# An antibody against a charged face of a Roseivirga protein

The surface this antibody covered was rich in charge: lysines on a helix, glutamates along neighboring strands, and an acidic tail, with a few hydrophobic side chains between them. It belonged to a peptidase S12 Pab87-related C-terminal domain-containing protein from Roseivirga.

Target: MKTNQKQQTIRVSLFTLIAIALFQFGGQAQSKQEQGITVPKKTMKAYVGSYEMQKDTFLKIEIEKNNLQAVGPDEKVYELVPITNSRFFLKAFGVDIEFVKNDKDKITKLLMIREDGQQLEAIRVDED

Starting Fv: VH: QITLKESGPTLVKPTQTLTLTCTVSGFRLMLYVVHWIRQPPGKALEWLGVIYAGGKKYYNAAFMSRLTITKDNSKNQVVLTMNNMDPVDTATYYCAREKDEIFAFAYWGQGTLVTVSS VL: DIQMTQSPSSLSASVGDRVTITCKASQDIGEELAWYQQKPGKAPKLLIYDADSRATGVPDRFSGSGYGTDFTFTISSLQPEDIATYFCQQYEDDPRTFGQGTKLEIK

Computed backbone of the complex, before any changes:
């Protein structure tokens, strides 16, 4: 596959994107919580979708067996541990995922949040 | 335009392996969940299995010993393989996709009739 | 597996009639139920999802209701083009399961 001429990127993994944006930790943050709360299935269904971290680079949120999980551009599955109804711990990278509603009560993005509060935003892609 | 289309043999002999390909367009296969479903003539639909966007597969236990679902995101193809076909497996086979937030099957292929006969 | 029992298995009605089809789940599925229309030789078409929500482009004469185990699908005023088989499908748990269908005919 041909990329732009100034910089060739063969592939980008979720780990690489998080590391680039949040690599100031010097290491992986410790897990906040090993067991999550129960989140209503209807609430989790509203989060299912594709979130663009940068051009043509997506994080897919999906439900498997009543649990949310993330699929990165590397096609690997990452566990999400529910902290609140809208906030989840992305265990593999030690960061939180927060689903964010707009003024019309629609989920429009998610935030990846480091323990120190630094954030990376991923914008939801409309299917329609 | 979102489309799914099943292709493969229409006649298979008992004990042979069936391979069907679902070719998709209008969406990125790496981002969506695709299911296989069949309908024997005059009977109810039967769910066969699913492949998630991340590649994990789940099969109906009734078919699990004979069934494999794979995909190739670069070719926009989802492949169903079913071993040891029997005349009772004669059915129209469909691939179908959910729509985000709607877990029902919003998009269906046209279906392909597979007849299992000597 | 969650069993879906649909009733009646067939139905004859006149144009303009109100048509009602029921679907019972063998266990609580909340609102995780869809209704489909299928015409001969064609793929199913999604009409209703989440028990009572119409899919895009579906006329408002089609409606659904229910929660838990008992679900109803209604055509408020039957039209000639509504001749089809209708069936429910649960998606609360895998395997996804379908009702056996109701064949609808015009008198």
């Amino acid at each position: 596959m041909k990329t732009n001429q100034k910089q060739q990127t063969i592939r980008v993994s979720l780990f690489t994107l998080i590391a680039i944006a949040l690599f100031q930790f010097g290491g992986q943050a410790q897990s906040k919580q090993e067991q999550g709360i129960t989140v209503p299935k209807k609430t989790m269904k509203a989060y299912v979708g594709s979130y663009e971290m940068q051009k043509d680079t997506f994080l897919k949120i999906e439900i498997e067996k009543n649990n949310l999980q993330a699929v990165g551009p590397d096609e690997k599955v990452y566990e999400l541990v529910p902290i609140t109804n809208s906030r989840f711990f992305l265990k593999a990278f030690g960061v939180d995922i927060e689903f964010v509603k707009n003024d019309k009560d629609k989920i429009t993005k998610l935030l990846m949040i480091r323990e120190d509060g630094q954030q990376l935003e991923a914008i939801r892609v409309d299917e329609d | 335009q979102i489309t799914l289309k099943e292709s493969g043999p229409t006649l298979v002999k008992p004990t042979q392996t069936l391979t069907l390909t679902c070719t998709v367009s209008g969406f990125r296969l790496m981002l969506y969940v695709v299911h296989w479903i069949r309908q024997p003539p005059g009977k109810a639909l039967e769910w066969l299995g699913v492949i998630y966007a991340g590649g994990k597969k789940y099969y109906n236990a009734a078919f699990m010993s004979r069934l494999t679902i794979t995909k190739d995101n670069s070719k926009n193809q989802v492949v169903l393989t079913m071993n040891n076909m029997d005349p009772v497996d004669t059915a129209t086979y469909y691939c179908a996709r959910e729509k985000d937030e709607i877990f029902a099957f919003a998009y269906w292929g046209q279906g392909t009739l597979v007849t299992v006969s000597s | 597996d969650i069993q879906m029992t649909q009733s009646p298995s067939s139905l004859s009605a006149s144009v303009g009639d109100r048509v009602t089809i029921t679907c019972k789940a063998s266990q609580d599925i909340g609102e995780e139920l869809a209704w489909y229309q299928q015409k001969p030789g064609k793929a199913p078409k999604l009409l209703i999802y989440d028990a009572d929500s119409r899919a895009t482009g579906v006329p408002d004469r089609f409606s659904g209701s229910g929660y838990g185990t008992d679900f109803t699908f209604t055509i408020s005023s039957l039209q000639p083009e509504d001749i089809a088989t209708y069936f429910c499908q649960q998606y609360e748990d895998d395997p996804r399961t379908f009702g056996q269908g109701t064949k609808l005919e015009i008198k």

Structures and outcomes alike were computed predictions, with no assay behind them. Binder residues are marked HC (heavy chain) or LC (light chain) and numbered sequentially along each; unmarked residues are the target's. Each step modified the parent, the best design up to then.

## Step 1: HC K99R / LC E32D

HC Lys99 formed a salt bridge with Asp128, and LC Glu32 with Lys45. Adding these substitutions was predicted to leave binding about the same. HC Arg99 lost its bridge and lay against Glu127, while LC Asp32 bridged both Lys41 and Lys45. Gains and losses may have cancelled, and the parent stayed.

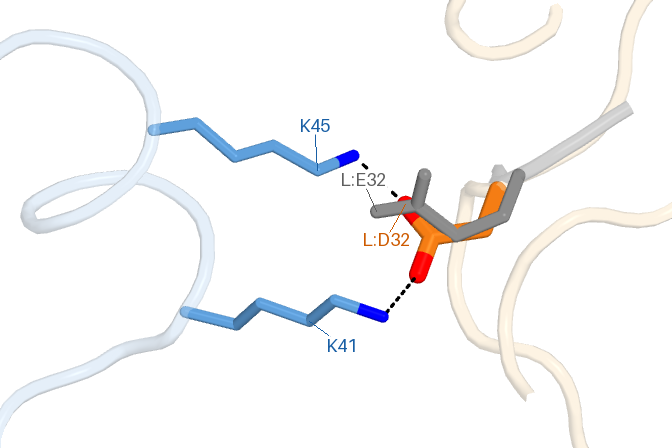
LC E32D with target Lys41 and Lys45, the old side chain gray, the new one orange and target residues blue. Here and below, any dashes link polar atoms that lie close in one sampled model; the text goes by what most predictions agree on, which may be fewer bonds.

## Step 2: HC F103L / LC E32D

HC Phe103 rested against Lys45, Val48 and Ile63, while LC Glu32 paired with Lys45. The computed effect was favorable, and this became the parent. HC Leu103 kept only Lys45, and LC Asp32 bridged Lys41 and Lys45. The shorter acid may have suited the lysine pair, though neither substitution was tested alone.

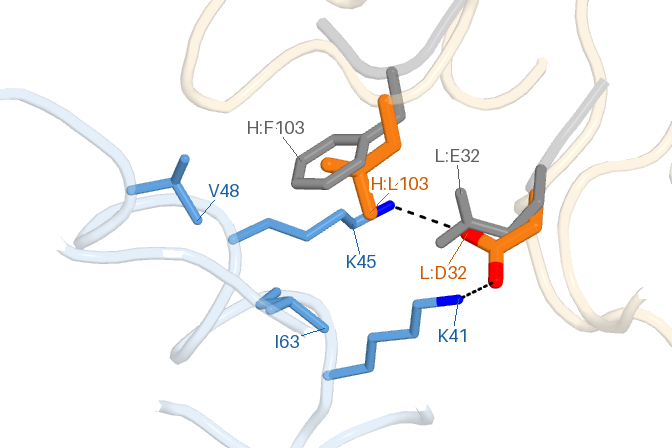
HC F103L / LC E32D with target Lys41, Lys45, Val48 and Ile63.

## Step 3: HC L31E/Y32E

HC Leu31 made a backbone hydrogen bond with Lys60, and HC Tyr32 hydrogen-bonded to Glu127. The variant showed a large loss in predicted affinity. It could not be placed reliably on the target; perhaps nearby acids such as Glu127 repelled the new glutamates.

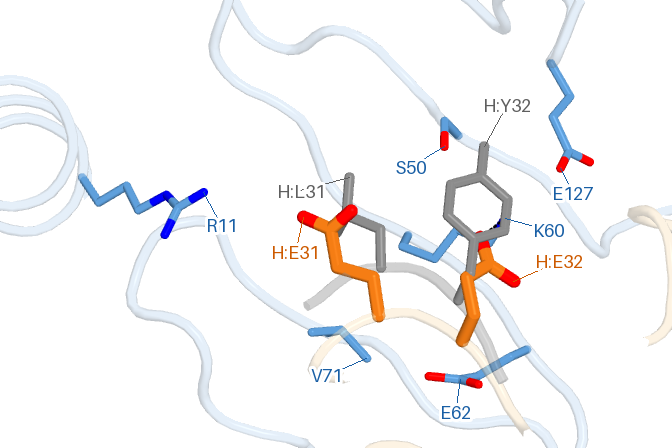
HC L31E/Y32E with target residues including Lys60, Glu62 and Glu127.

## Step 4: HC L31D/E101W

HC Leu31 had its backbone bond with Lys60, and HC Glu101 a salt bridge with Arg124. Expected binding was far weaker than the parent's. No dependable pose emerged, but tryptophan could not have replaced the charge pairing with Arg124, one plausible cost.

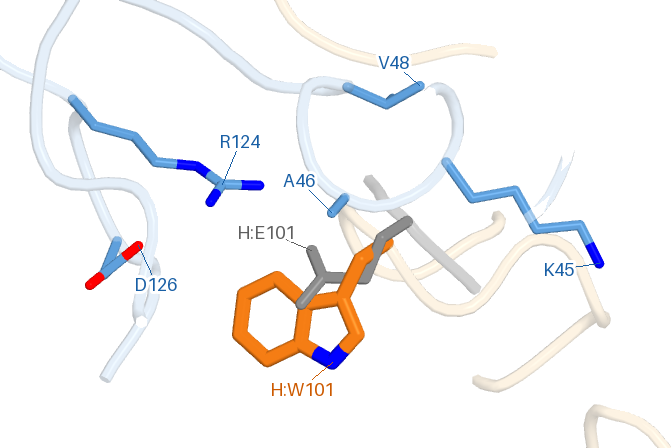
HC E101W with target residues including Ala46 and Arg124.

## Step 5: HC Y58H/L103D

HC Tyr58 hydrogen-bonded to Glu64 and lay along Lys65, while HC Leu103 touched Lys45. On this prediction, the pair made binding much weaker. The modelled arrangement was too uncertain to explain why, although aspartate may have been unwelcome near the hydrophobic Val48 and Ile63.

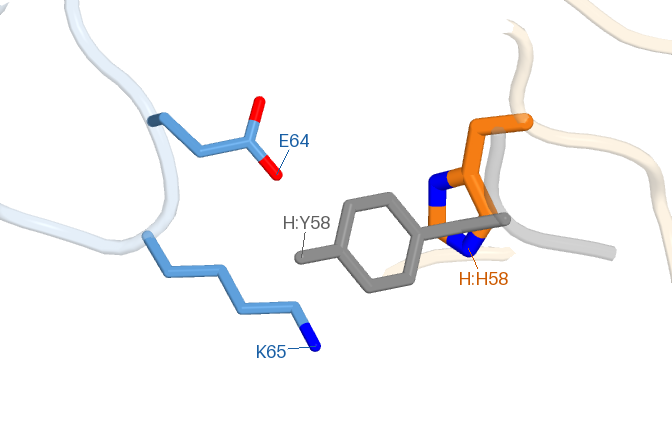
HC Y58H with target Glu64 and Lys65.

## Step 6: HC Y32D/Y58F

Both tyrosines hydrogen-bonded to glutamates, HC Tyr32 to Glu127 and HC Tyr58 to Glu64. Replacing them was predicted to weaken binding. HC Asp32 found a salt bridge with Lys60, and HC Phe58 kept only Lys65. The new bridge apparently did not repay the lost tyrosine contacts.

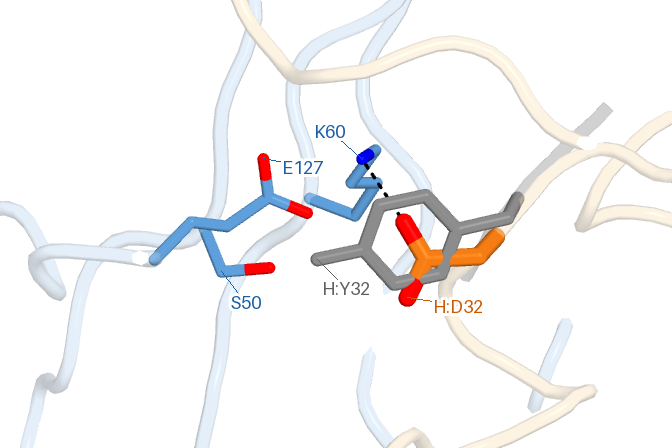
HC Y32D with target Ser50, Lys60 and Glu127.

## Step 7: HC R97Y/D100I

HC Arg97 bridged Glu127, while HC Asp100 held a like charge close to that glutamate. The computed effect on binding was strongly unfavorable. With no trustworthy pose, we could only infer that losing the bridge might have outweighed any relief from repulsion.

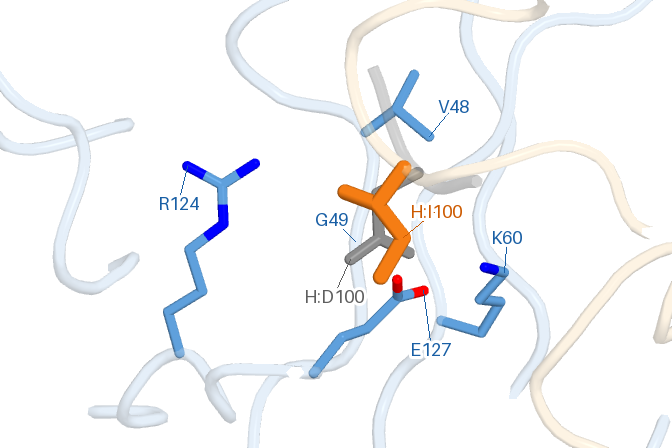
HC D100I with target residues including Lys60 and Glu127.

## Step 8: HC R97E / LC E31D

HC Arg97 paired with Glu127, and LC Glu31 reached both Lys42 and Lys45. Predicted affinity fell. HC Glu97 now set a negative charge beside Glu127, and the shorter LC Asp31 bridged only Lys42. Either change could have contributed.

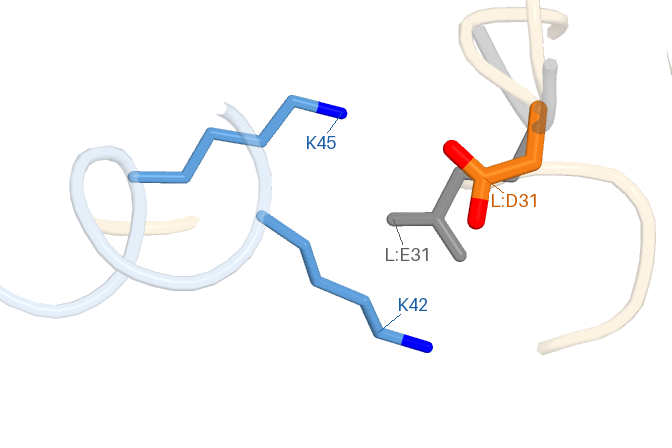
LC E31D with target Lys42 and Lys45.

## Step 9: HC R28K/L103V

HC Arg28 leaned on Phe58, and HC Leu103 on Lys45. This variant was expected to bind more weakly than the parent. HC Val103 still met Lys45, but HC Lys28 only grazed Asp56 and Phe58. Arginine's flat guanidinium group may have suited the aromatic ring better.

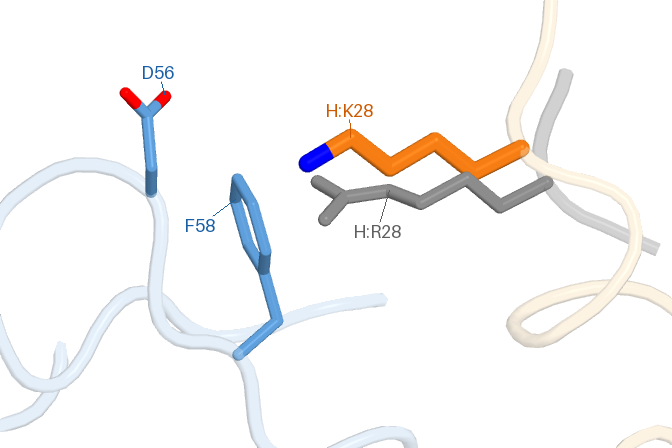
HC R28K with target Asp56 and Phe58.

## Step 10: HC V34M/A53V

HC Val34 had no lasting contact with the target, and HC Ala53 offered just a backbone hydrogen bond to Glu62. In the prediction, these substitutions made binding much stronger, and both were carried forward.

HC Val53 kept that bond and settled against Lys60, Glu62 and Val71, while HC Asp100 regained a bridge with Lys60. The branched valine plausibly filled spare room over the strands. HC Met34 stayed off the target, though it may have helped from within the antibody.

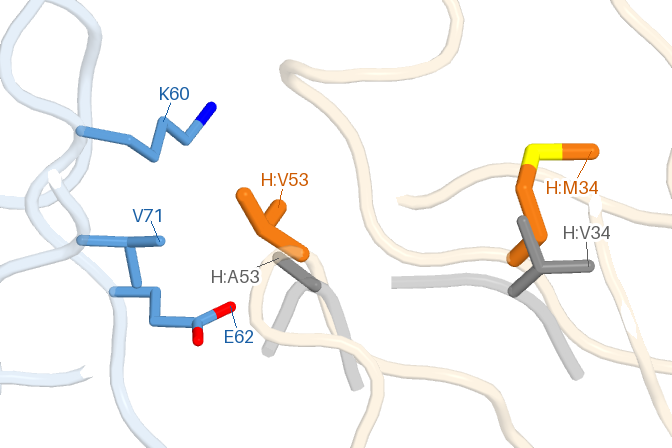
HC V34M/A53V with target Lys60, Glu62 and Val71.

## Step 11: HC V33Y/R97K

HC Val33 only brushed Glu62, and HC Arg97 bridged Glu127. Introducing this pair was predicted to weaken binding greatly. HC Lys97 kept the bridge and HC Tyr33 hydrogen-bonded to Glu62, but HC Val53 lost its hold on that glutamate. The large ring may have crowded out an existing fit.

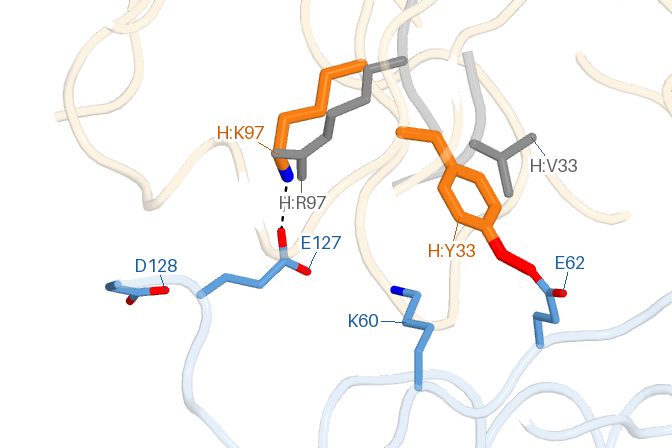
HC V33Y/R97K with target Lys60, Glu62, Glu127 and Asp128.

## Step 12: HC D100N/E101H

HC Asp100 bridged Lys60 and touched Val48, Gly49 and Glu127; HC Glu101 bridged Arg124 and touched Ala46. The modelled effect on binding was heavily unfavorable. HC Asn100 bonded to the Val125 backbone, and HC His101 retained only Ala46. Losing both salt bridges was the likely cost.

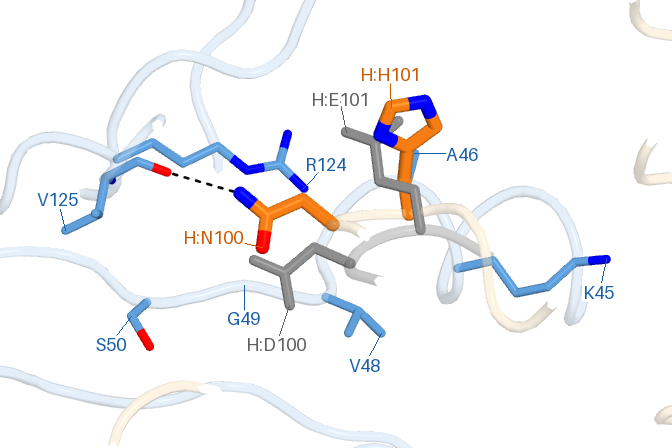
HC D100N/E101H with target residues including Ala46, Arg124 and Val125.

## Step 13: HC Y58W / LC D94N

HC Tyr58 engaged Glu64 and Lys65, while LC Asp94 scarcely reached Lys65. The result was a loss in predicted affinity. Neither new residue held a consistent contact, and HC Val53 let go of Glu62. Tryptophan perhaps fitted poorly where tyrosine had offered both a ring and a hydroxyl.

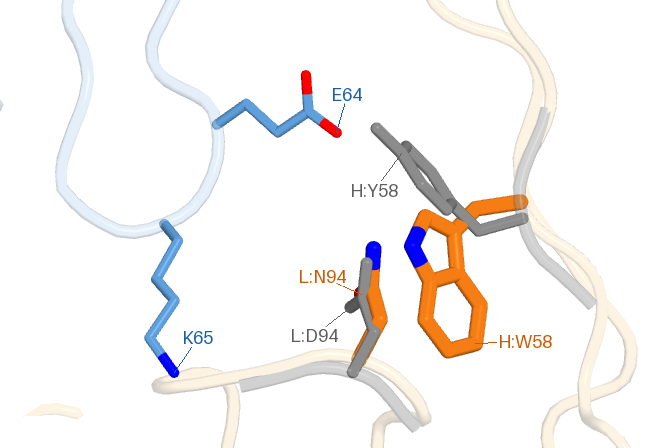
HC Y58W / LC D94N with target Glu64 and Lys65.

## Step 14: HC Y52L/L103I

HC Tyr52 spanned Glu62 and Glu64, and HC Leu103 met Lys45. Expected binding fell far below the parent's. HC Leu52 reached only Glu64, and HC Ile103 kept Lys45. The broad ring may have covered the strand better, but these modest contact changes did not fully explain the drop.

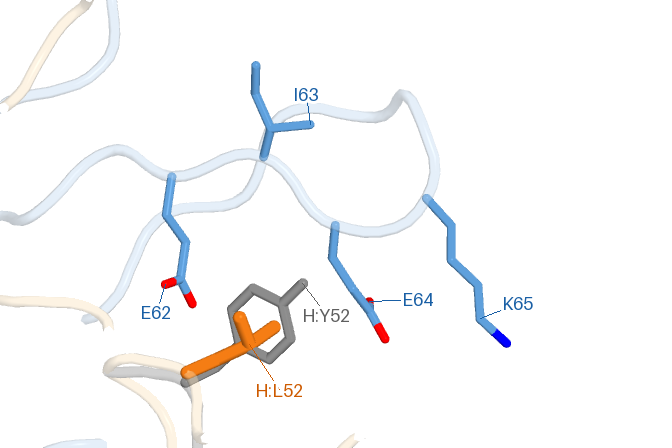
HC Y52L with target Glu62, Ile63, Glu64 and Lys65.

## Step 15: HC F27R/R97K

HC Phe27 made no regular target contact, while HC Arg97 paired with Glu127. As modelled, the substitutions made binding weaker. HC Lys97 preserved the bridge, HC Arg27 skimmed Glu127, and HC Tyr32 no longer rested against it. Local fit, beyond charge alone, seemed to matter here.

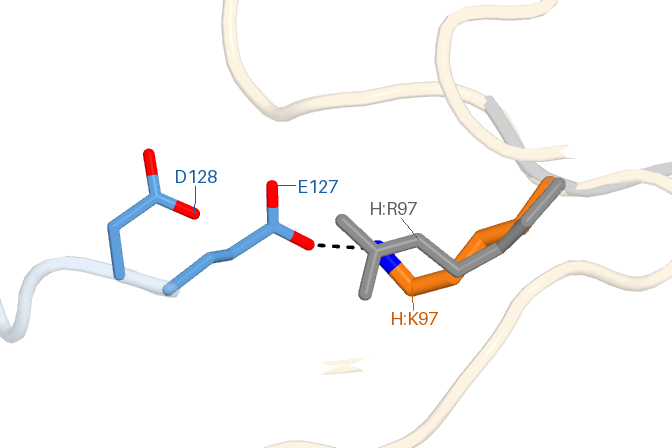
HC R97K with target Glu127 and Asp128.

## Step 16: HC F105A / LC E92Y

HC Phe105 had no persistent target contact; LC Glu92 bridged Lys41 and hydrogen-bonded to Asn66. Adding these substitutions was predicted to tighten binding, and the variant became the parent.

LC Tyr92 made backbone hydrogen bonds with Lys41 and Asn66, while HC Ala105 stayed off the target. Elsewhere, HC Gly54 gained a backbone bond with Glu62, and HC Leu103 reached Ile63. The loops may have resettled, though neither substitution could be credited alone.

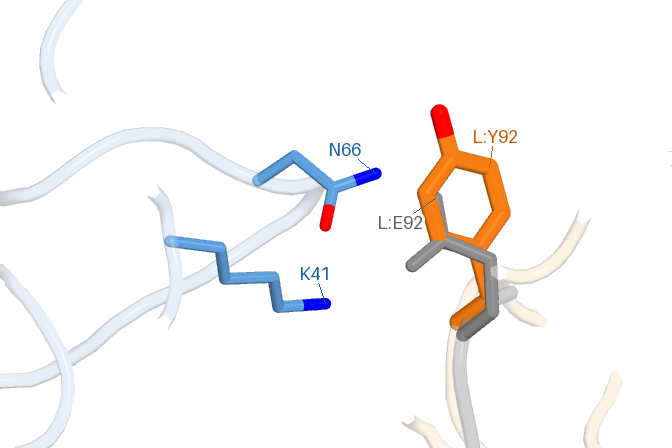
LC E92Y with target Lys41 and Asn66.

## Step 17: HC R97Y / LC D50E

HC Arg97 held Glu127 and the Asp128 backbone, and LC Asp50 bridged Lys45. The computed effect on binding was sharply unfavorable. LC Glu50 kept its bridge, but HC Tyr97 lost touch with the target, suggesting that releasing the acidic tail was costly.

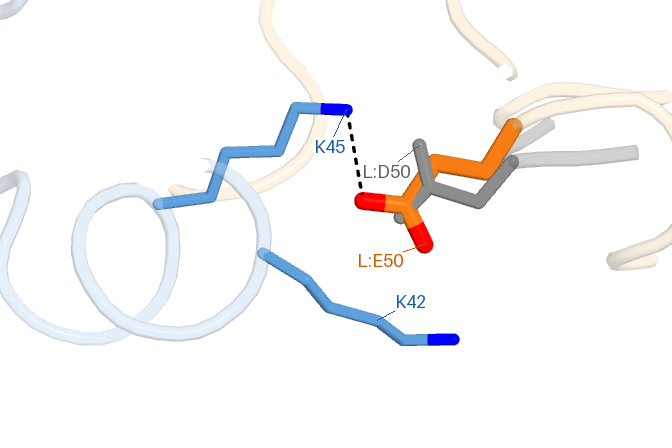
LC D50E with target Lys42 and Lys45.

## HC V34M/A53V/F103L/F105A with LC E32D/E92Y

The best design came from step 16 and included the substitutions of steps 2 and 10. Its interface was modelled with confidence, and its predicted binding was far stronger than the starting design's.

Final Fv: VH: QITLKESGPTLVKPTQTLTLTCTVSGFRLMLYVMHWIRQPPGKALEWLGVIYVGGKKYYNAAFMSRLTITKDNSKNQVVLTMNNMDPVDTATYYCAREKDEILAAAYWGQGTLVTVSS VL: DIQMTQSPSSLSASVGDRVTITCKASQDIGEDLAWYQQKPGKAPKLLIYDADSRATGVPDRFSGSGYGTDFTFTISSLQPEDIATYFCQQYYDDPRTFGQGTKLEIK

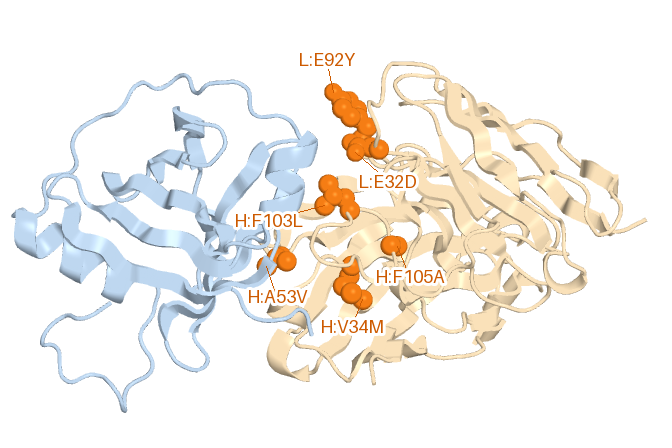
The whole final complex, target pale blue and binder pale orange, with side chains that differ from the start as orange spheres.

## What this target wanted

The predictions favored matching charge patch by patch. Acids at LC 31, 32 and 50 faced the helical Lys41, Lys42 and Lys45, while HC Asp100 and HC Glu101 paired with Lys60 and Arg124. HC Arg97 held the acidic tail. Every variant replacing it fared worse, even with lysine, although each carried a second substitution.

They also favored tyrosines at HC 32, 52 and 58 against the target's glutamates, arginine at HC 28 beside Phe58, and medium-sized hydrophobic residues, valine at HC 53 and leucine at HC 103. HC Met34, HC Ala105 and LC Tyr92 belonged to favored pairs, with their separate contributions unknown.

Disfavored variants put acids at HC 31, 32, 97 or 103, neutralized HC 100 or 101, or added bulk at HC 33 or 58. Overall, the predictions favored snug packing that left the central salt bridges and the backbone bond to Glu62 intact.